# Shaping a minibinder against an SsgA family protein

The target is an SsgA family sporulation/cell division regulator from Actinospica: MSTMTECLTAHLIIDQEAGVDFTITASYDVTDPYAVRLDFPVLGPDGHLLNWVFGRALLDEGLSGPAGEGDVHVWPCGPDLVMLELCSETGSALMALPARQVRAFLFLSYAEVPPGYEGDYIEIDRLLHDLTDRA

The starting design is a 91-residue minibinder: SSLSERKEELLKQIREKVKDAEEADDDSPEEMKKKLVEILALYIELVQLNGGEEDPEVGEVHSEVYDLFPKNPEYISVFGPFFPGLNFNSQ

Structure prediction before any mutation:
Amino acid sequence: MSTMTECLTAHLIIDQEAGVDFTITASYDVTDPYAVRLDFPVLGPDGHLLNWVFGRALLDEGLSGPAGEGDVHVWPCGPDLVMLELCSETGSALMALPARQVRAFLFLSYAEVPPGYEGDYIEIDRLLHDLTDRA
Amino acid sequence: SSLSERKEELLKQIREKVKDAEEADDDSPEEMKKKLVEILALYIELVQLNGGEEDPEVGEVHSEVYDLFPKNPEYISVFGPFFPGLNFNSQ
């Protein structure tokens, strides 16, 4: 229900001479408070926008040093850029995002659910659903 | 109106460039790479403009891109996460 979204500008790095610019839609939903969702302007096999879901904490850690588990890796590149690497069985995609935009997205997400309070919001949300369902 | 005109222009450009890439017999790897990067950029812009709406012409162009890119394995590592479920050596 309460879904916050922000646009992140991205530069997909293909090689030293080639790249592609696009906009990612980043979303934070309080009903899944540990996660962030990135929607890319590429269609998946089902015809919907390709999305990647991973830990909010991973994204935040990546602003200060290398962070990553599994298929998502994030690390800072100087004071102005954050690198995002997505991995699959067939390859990896590397892109640069403005660190300021990532920090702003995280700040807005923390206004919804503060860091360290994610478990409390899950319990509050379940309680509200229980009260609504029993009414 | 101007967004609708840009969408139509993108569809035409992508179709033309995909056809050119498919018909290129003697392209070097660098020439094909330039074509694929250009197609990818146009395709991404098209999807951004379409905003996830169902559109048969966008779906057709998506299928053409999905058929083209796996035939050029030198880009497998860059495009793999963006084209899930494709077998880049299955031609």

The site is largely hydrophobic. The target's strands supply Leu12, Ile14, Val20, Phe22, Leu86 and Ala93, and its loops add Phe40 through Leu43, Leu50 and Thr90. The binder meets this surface mainly with helices 2 and 4.

All structures here are computed, and every statement about binding rests on a prediction for the interface, not on a measurement. Each step makes replacements in the binder and compares the result with the reference, the best design so far.

## Step 1

Should the binder carry Ser77→Lys/Val78→Pro, its affinity is predicted to hold steady. Lys77 keeps the backbone hydrogen bond to target Ser92, which needs no particular side chain, and Pro78 covers target Ile14 as valine did. Helix 4 gains contacts while binder Ala41 loses target Val20. The starting design remains the reference.

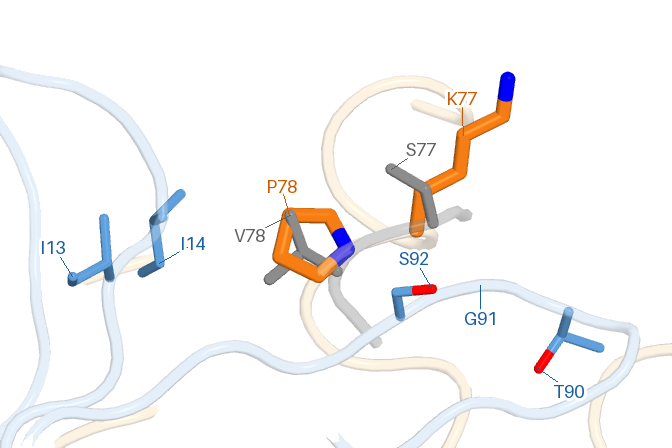
Ser77→Lys/Val78→Pro near target Ile14 and Ser92, with old side chains gray, new ones orange and target residues blue. These views use one predicted model apiece and draw its polar contacts as dashes; some don't hold up in repeat predictions, and the text doesn't count them.

## Step 2

Leu40→Phe/Gly80→Ala leaves the design a stronger predicted binder. Leu40 only grazed target Leu12 and Val20, whereas the larger ring rests against both and reaches Val42. Ala80 adds a methyl group against target Thr90 and Gly91, where glycine made little contact. Either replacement may help by filling space, and both enter the reference.

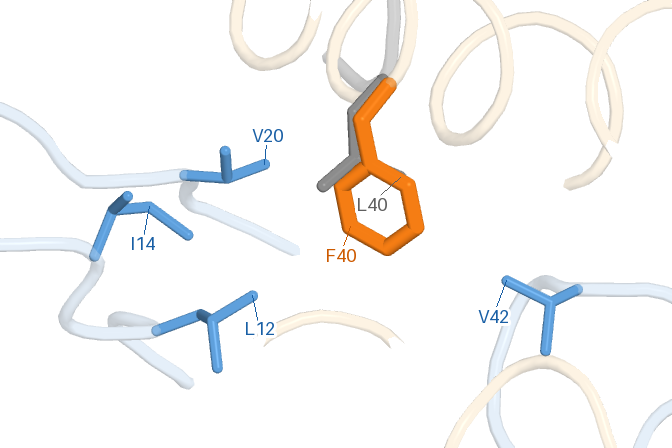
Leu40→Phe beside target Leu12, Ile14, Val20 and Val42.

## Step 3

After Phe82→Gly, the modelled binder holds the target far more loosely than the reference does. The ring lay among target Leu12, Phe40, Val42 and Ala93; glycine keeps none of these contacts. The pose shifts, and binder Glu30 approaches the like-charged target Glu17. Made alone, this replacement suggests that position 82 is a hydrophobic anchor.

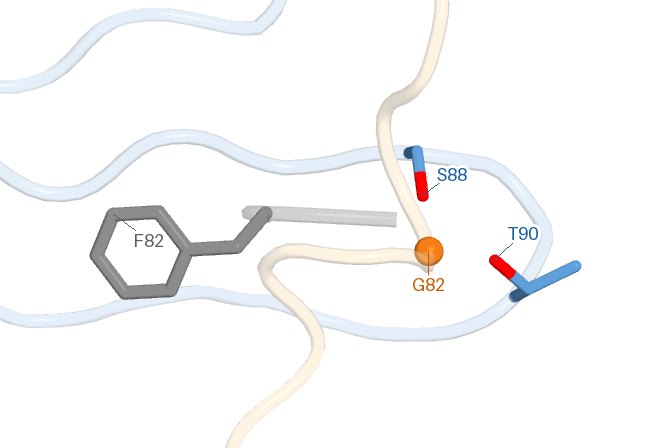
Phe82→Gly with target Ser88 and Thr90, the old binder superposed on the new pose.

## Step 4

Should the binder carry Phe40→Leu/Pro84→Ile, its affinity is expected to fall. Leu40 retains target Val20 but gives up Leu12 and Val42. Ile84 trades target Pro45 for Trp52, Leu86, Ser92 and Ala93, yet the pose shifts and binder residues 79 to 81 lose contacts. Gains at one position may thus come at its neighbors' expense.

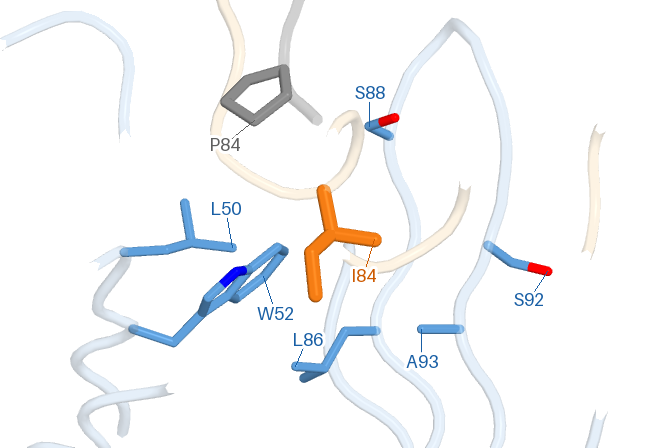
Pro84→Ile near target Leu50, Trp52 and Leu86, the old binder superposed on the new pose.

## Step 5

Phe82→Leu/Pro84→Thr/Asn87→Ser leaves the design a weaker binder in the prediction. Leu82 preserves the ring's contacts except for target Val42. Thr84 only brushes target Leu50, where proline lay against both Pro45 and Leu50. Ser87 adds a hydrogen bond to target Asn51, evidently too little to compensate. The loss cannot be assigned to one replacement.

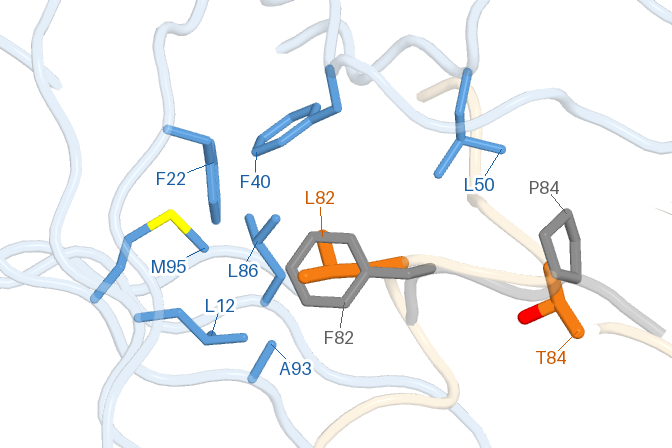
Phe82→Leu/Pro84→Thr with target Leu12, Phe40, Leu50 and Ala93.

## Step 6

After Phe40→Tyr/Gly52→Val/Phe82→Asp, the binder is predicted to hold on far more loosely than the reference. No reliable pose emerges, so the new contacts are unknown. A carboxylate in the hydrophobic pocket around binder position 82 is a plausible cause, although the added hydroxyl at 40 and the lost loop glycine could contribute.

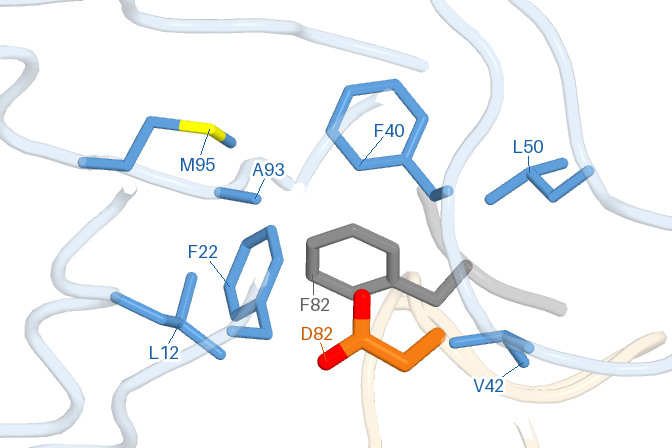
Phe82→Asp with target Leu12, Phe40, Val42 and Ala93.

## Step 7

Should the binder carry Ala80→Tyr, its computed affinity falls. Tyrosine keeps target Thr90 but exchanges Gly91 for Ser88, and binder Glu30 again nears target Glu17. This small, polar turn of the target probably accommodates a methyl group better than an aromatic ring.

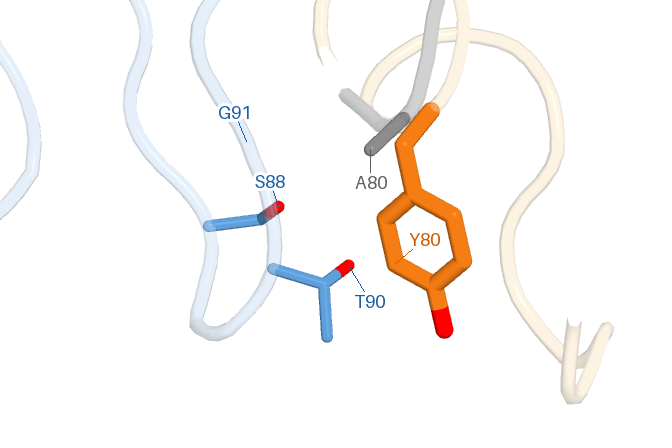
Ala80→Tyr beside target Ser88, Thr90 and Gly91.

## Step 8

Val47→Leu leaves the design a much weaker predicted binder. Valine fits against target Pro41, Val42 and Leu43; leucine loses Leu43. Binder Tyr43 also loses its contact with target Val42 and its hydrogen bond to the Leu43 backbone. The longer side chain seems to disturb a close fit along this loop.

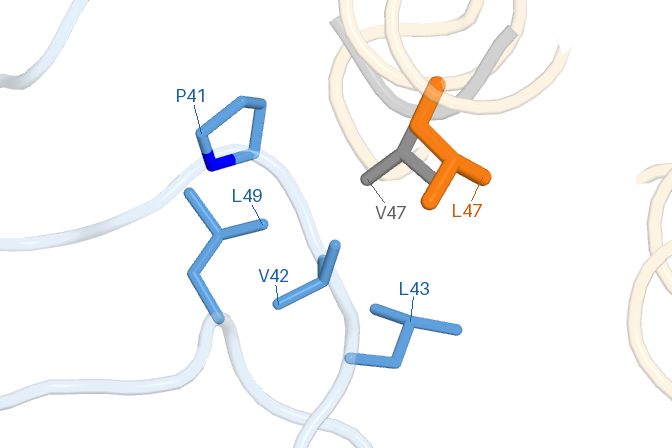
Val47→Leu beside target Pro41, Val42 and Leu43.

## Step 9

After Val37→Ile/His62→Tyr/Phe82→Met, the modelled grip on the target is far looser than the reference's. Ile37 still meets target Ile14, and Tyr62 stays on target Leu43 while adding a hydrogen bond to its backbone. Met82 gains target Leu50 but abandons Leu12 and Ala93. Poorer filling of that pocket is a possible cause, though it is not isolated.

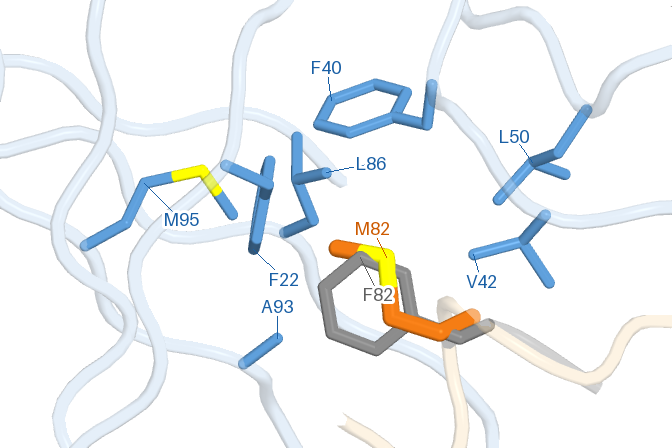
Phe82→Met with target Phe40, Val42, Leu50 and Ala93.

## Step 10

Should the binder carry Ser77→Gln/Phe82→Asn, its affinity is predicted to fall sharply. The pose shifts, and the backbone hydrogen bond to target Ser92 passes from binder residue 77 to Asn82. The ring's hydrophobic contacts vanish, and binder Phe40 and Pro81 lose target Val20 and Leu86, respectively. A small polar amide appears to be a poor substitute for the anchor.

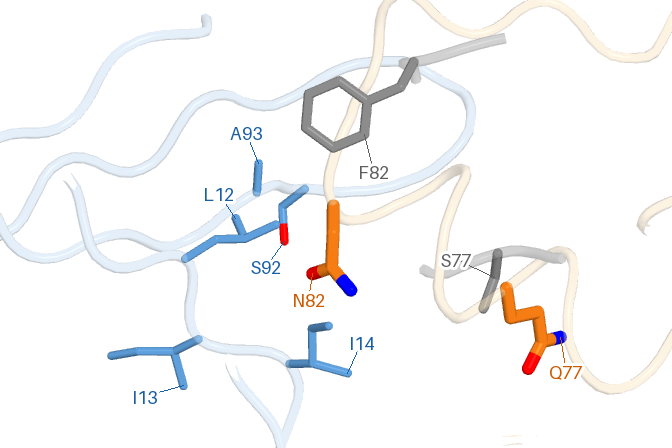
Ser77→Gln/Phe82→Asn near target Leu12, Ser92 and Ala93, the old binder superposed on the new pose.

## Step 11

Phe40→Tyr/Gln48→Glu leaves the design a far weaker binder in the model. Glu48 keeps glutamine's contact with target Pro41 and hydrogen bond to the Thr23 backbone, and adds Phe22. Tyr40, however, only skims target Leu12, Val20 and Val42. Its hydroxyl may suit that nonpolar patch poorly, though the new charge at 48 could also carry a cost.

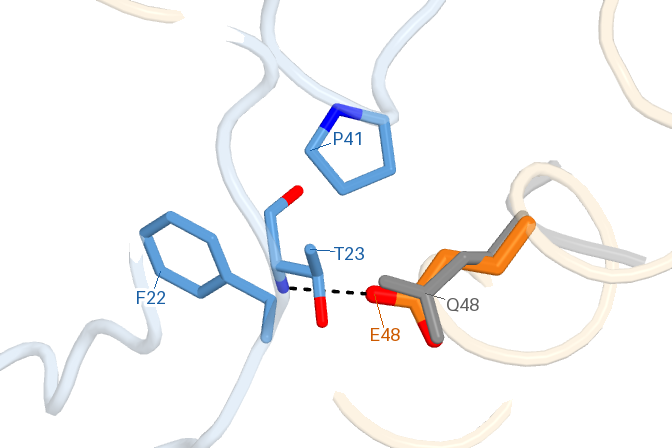
Gln48→Glu beside target Phe22, Thr23 and Pro41.

## Step 12

After Tyr43→Trp/Val58→Trp/Asn87→Tyr, the binder is expected to hold the target more loosely than the reference does. Both tryptophans lean on target Leu43, while Tyr87 scarcely reaches target Glu89. Lost are Tyr43's contact with target Val42 and its hydrogen bond to the Leu43 backbone, for which added bulk apparently does not make up.

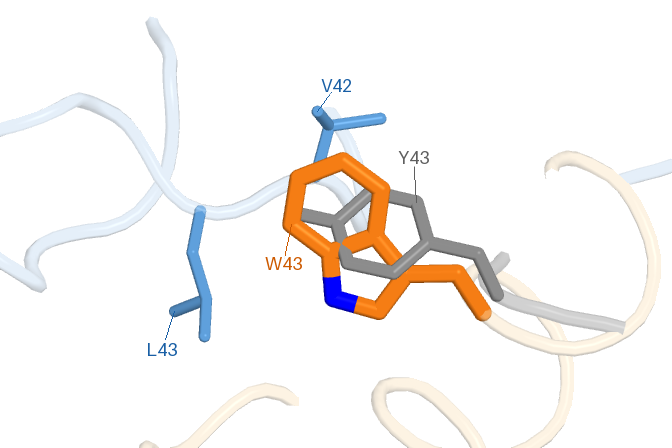
Tyr43→Trp beside target Val42 and Leu43.

## Step 13

Should the binder carry Ile44→Val, its affinity is predicted to rise. Valine retains target Phe22 and Pro41 and gives up Val42, so the contacts alone do not explain the gain. One fewer carbon may let helix 2 seat more comfortably. Val44 joins the reference.

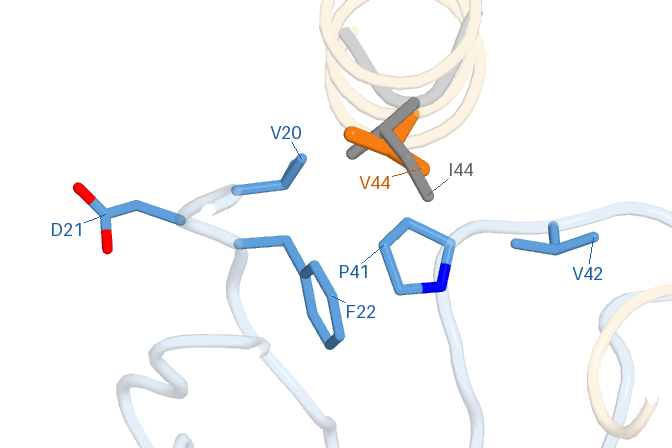
Ile44→Val beside target Phe22, Pro41 and Val42.

## Step 14

Ala41→Trp/Val58→Ile leaves the design a weaker predicted binder. Trp41 touches target Val20, as alanine already did, and Ile58 remains as marginal to target Leu43 as valine was. The added bulk finds no new partner, but the contacts give no clear reason for the decline.

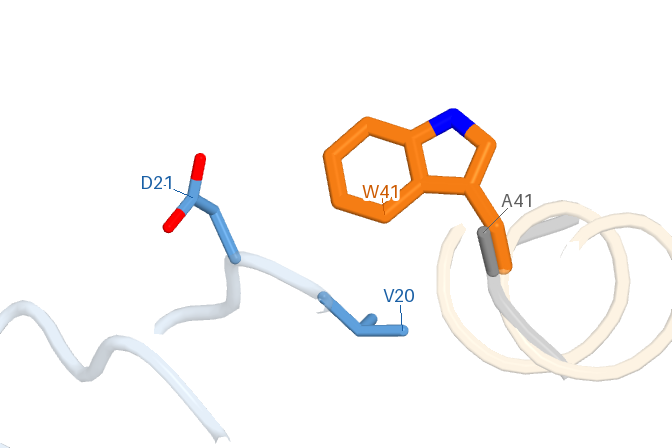
Ala41→Trp beside target Val20 and Asp21.

## Step 15

After Val47→Tyr/Tyr66→Val/Phe82→Lys, the computed hold on the target is far looser than the reference's. The model finds no dependable pose. Tyr47 puts a ring where even leucine fared badly, and Lys82 brings charge to the hydrophobic anchor; either could be responsible. Tyr66 had only lightly touched target Leu43 and Pro45.

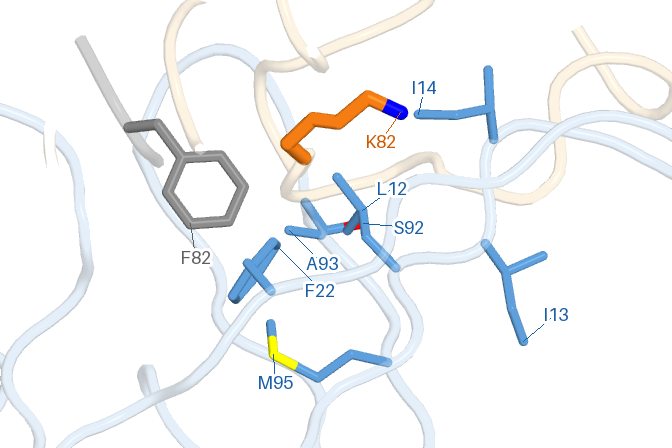
Phe82→Lys near target Leu12, Phe22 and Ala93, the variant superposed on the earlier design's pose.

## Step 16

Should the binder carry Tyr43→Trp/Phe79→Arg, its predicted affinity drops steeply. Trp43 meets target Val42 and Leu43 but again lacks tyrosine's hydrogen bond. Phe79 covered target Leu12 and Ile14, whereas charged Arg79 only brushes Leu12 and Ser92. Binder Pro81 and Phe82 also lose contacts, suggesting that helix 4 sits less well.

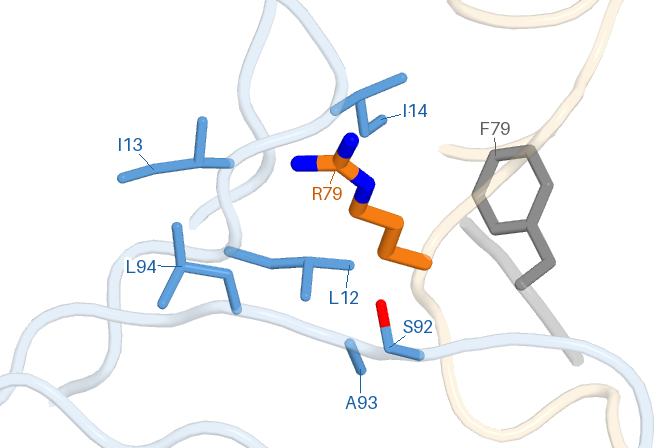
Phe79→Arg near target Leu12, Ile14 and Ser92.

## Step 17

Lys33→Tyr/Ser77→Glu leaves the design about as good a binder in the prediction. Tyr33 exchanges a salt bridge with target Asp15 for contact with Ile14 and a hydrogen bond to its backbone, apparently an even trade. Glu77 preserves the backbone bond to target Ser92. The reference is unchanged.

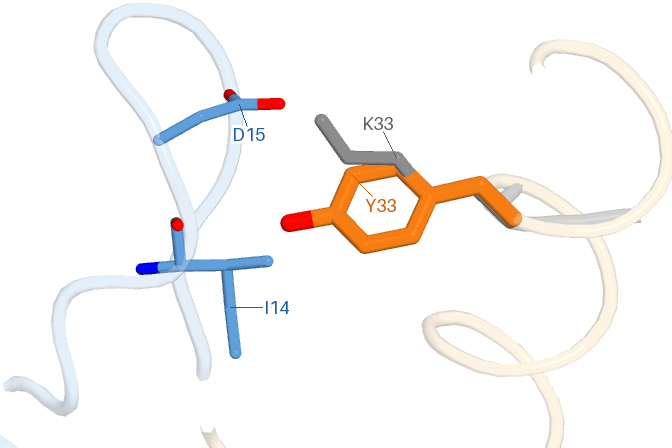
Lys33→Tyr beside target Ile14 and Asp15.

## Step 18

After Val78→Pro/Phe82→Leu/Phe83→Met, the binder is predicted to hold on more tightly than the reference. Pro78 stays on target Ile14, and position 83 makes no lasting contact before or after. Leu82 keeps target Leu12 and Phe40, and gains Phe22 while releasing Val42, Leu50 and Ala93. Binder Pro81 gains target Cys87 and a backbone hydrogen bond to target Trp52.

Pro78 appeared in a neutral variant in step 1 and Leu82 in a weaker one in step 5, so the benefit probably depends on context, perhaps through a subtle reseating of helix 4. All three replacements enter the reference.

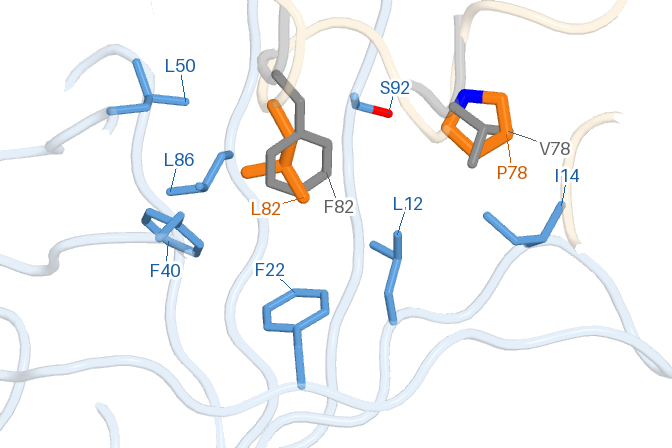
Val78→Pro/Phe82→Leu with target Leu12, Ile14, Phe22 and Phe40.

## Step 19

Should the binder carry Gln48→Ala/Phe79→Tyr/Leu82→Phe, its affinity is expected to hold steady. Ala48 loses the hydrogen bond to target Thr23 and most contact with Pro41, while Tyr79 stays against target Ile14. Phe82 gives up target Phe22 but adds Val42, Leu50, Ala93 and Met95. Gains and losses may cancel, and the reference stands.

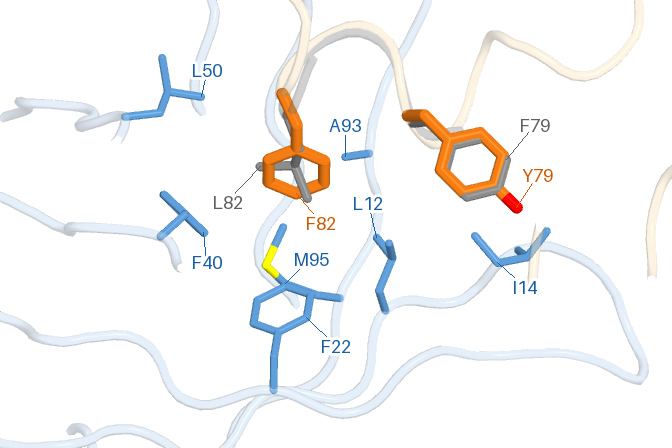
Phe79→Tyr/Leu82→Phe with target Leu12, Ile14, Phe40 and Met95.

## What the target asks of a binder

The best design is the one from step 18: SSLSERKEELLKQIREKVKDAEEADDDSPEEMKKKLVEIFALYVELVQLNGGEEDPEVGEVHSEVYDLFPKNPEYISPFAPLMPGLNFNSQ

It carries Leu40→Phe/Ile44→Val/Val78→Pro/Gly80→Ala/Phe82→Leu/Phe83→Met. Its interface is modelled with confidence, and it is predicted to bind far better than the starting design.

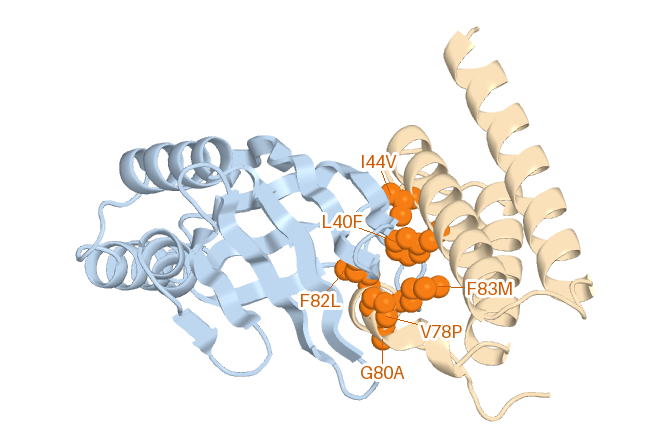
The final complex, with the target pale blue, the binder pale orange and side chains that differ from the start as orange spheres.

On binder helix 2, the predictions favor phenylalanine at 40 against target Leu12, Val20 and Val42, and compact valines at 44 and 47 around target Pro41. Tyr43 is worth keeping for its hydrogen bond to the target Leu43 backbone.

On helix 4, they favor leucine or phenylalanine at 82, in the pocket by target Leu12 and Phe40, and an aromatic ring at 79 over target Ile14. Alanine suits position 80 beside target Thr90. Pro81, never varied, spans target Trp52 and much of the stretch from Leu86 to Ala93. Binder position 77 bonds through its backbone and accepts either charge, and the Lys33 salt bridge appears replaceable.

The predictions argue most directly against emptying position 82 or enlarging 47 and 80. Evidence from combined replacements also discourages polar or charged side chains at 82, arginine at 79, tyrosine at 40, tryptophan at 41 or 43, and replacing Pro84. Overall, they favor a close hydrophobic fit over added bulk.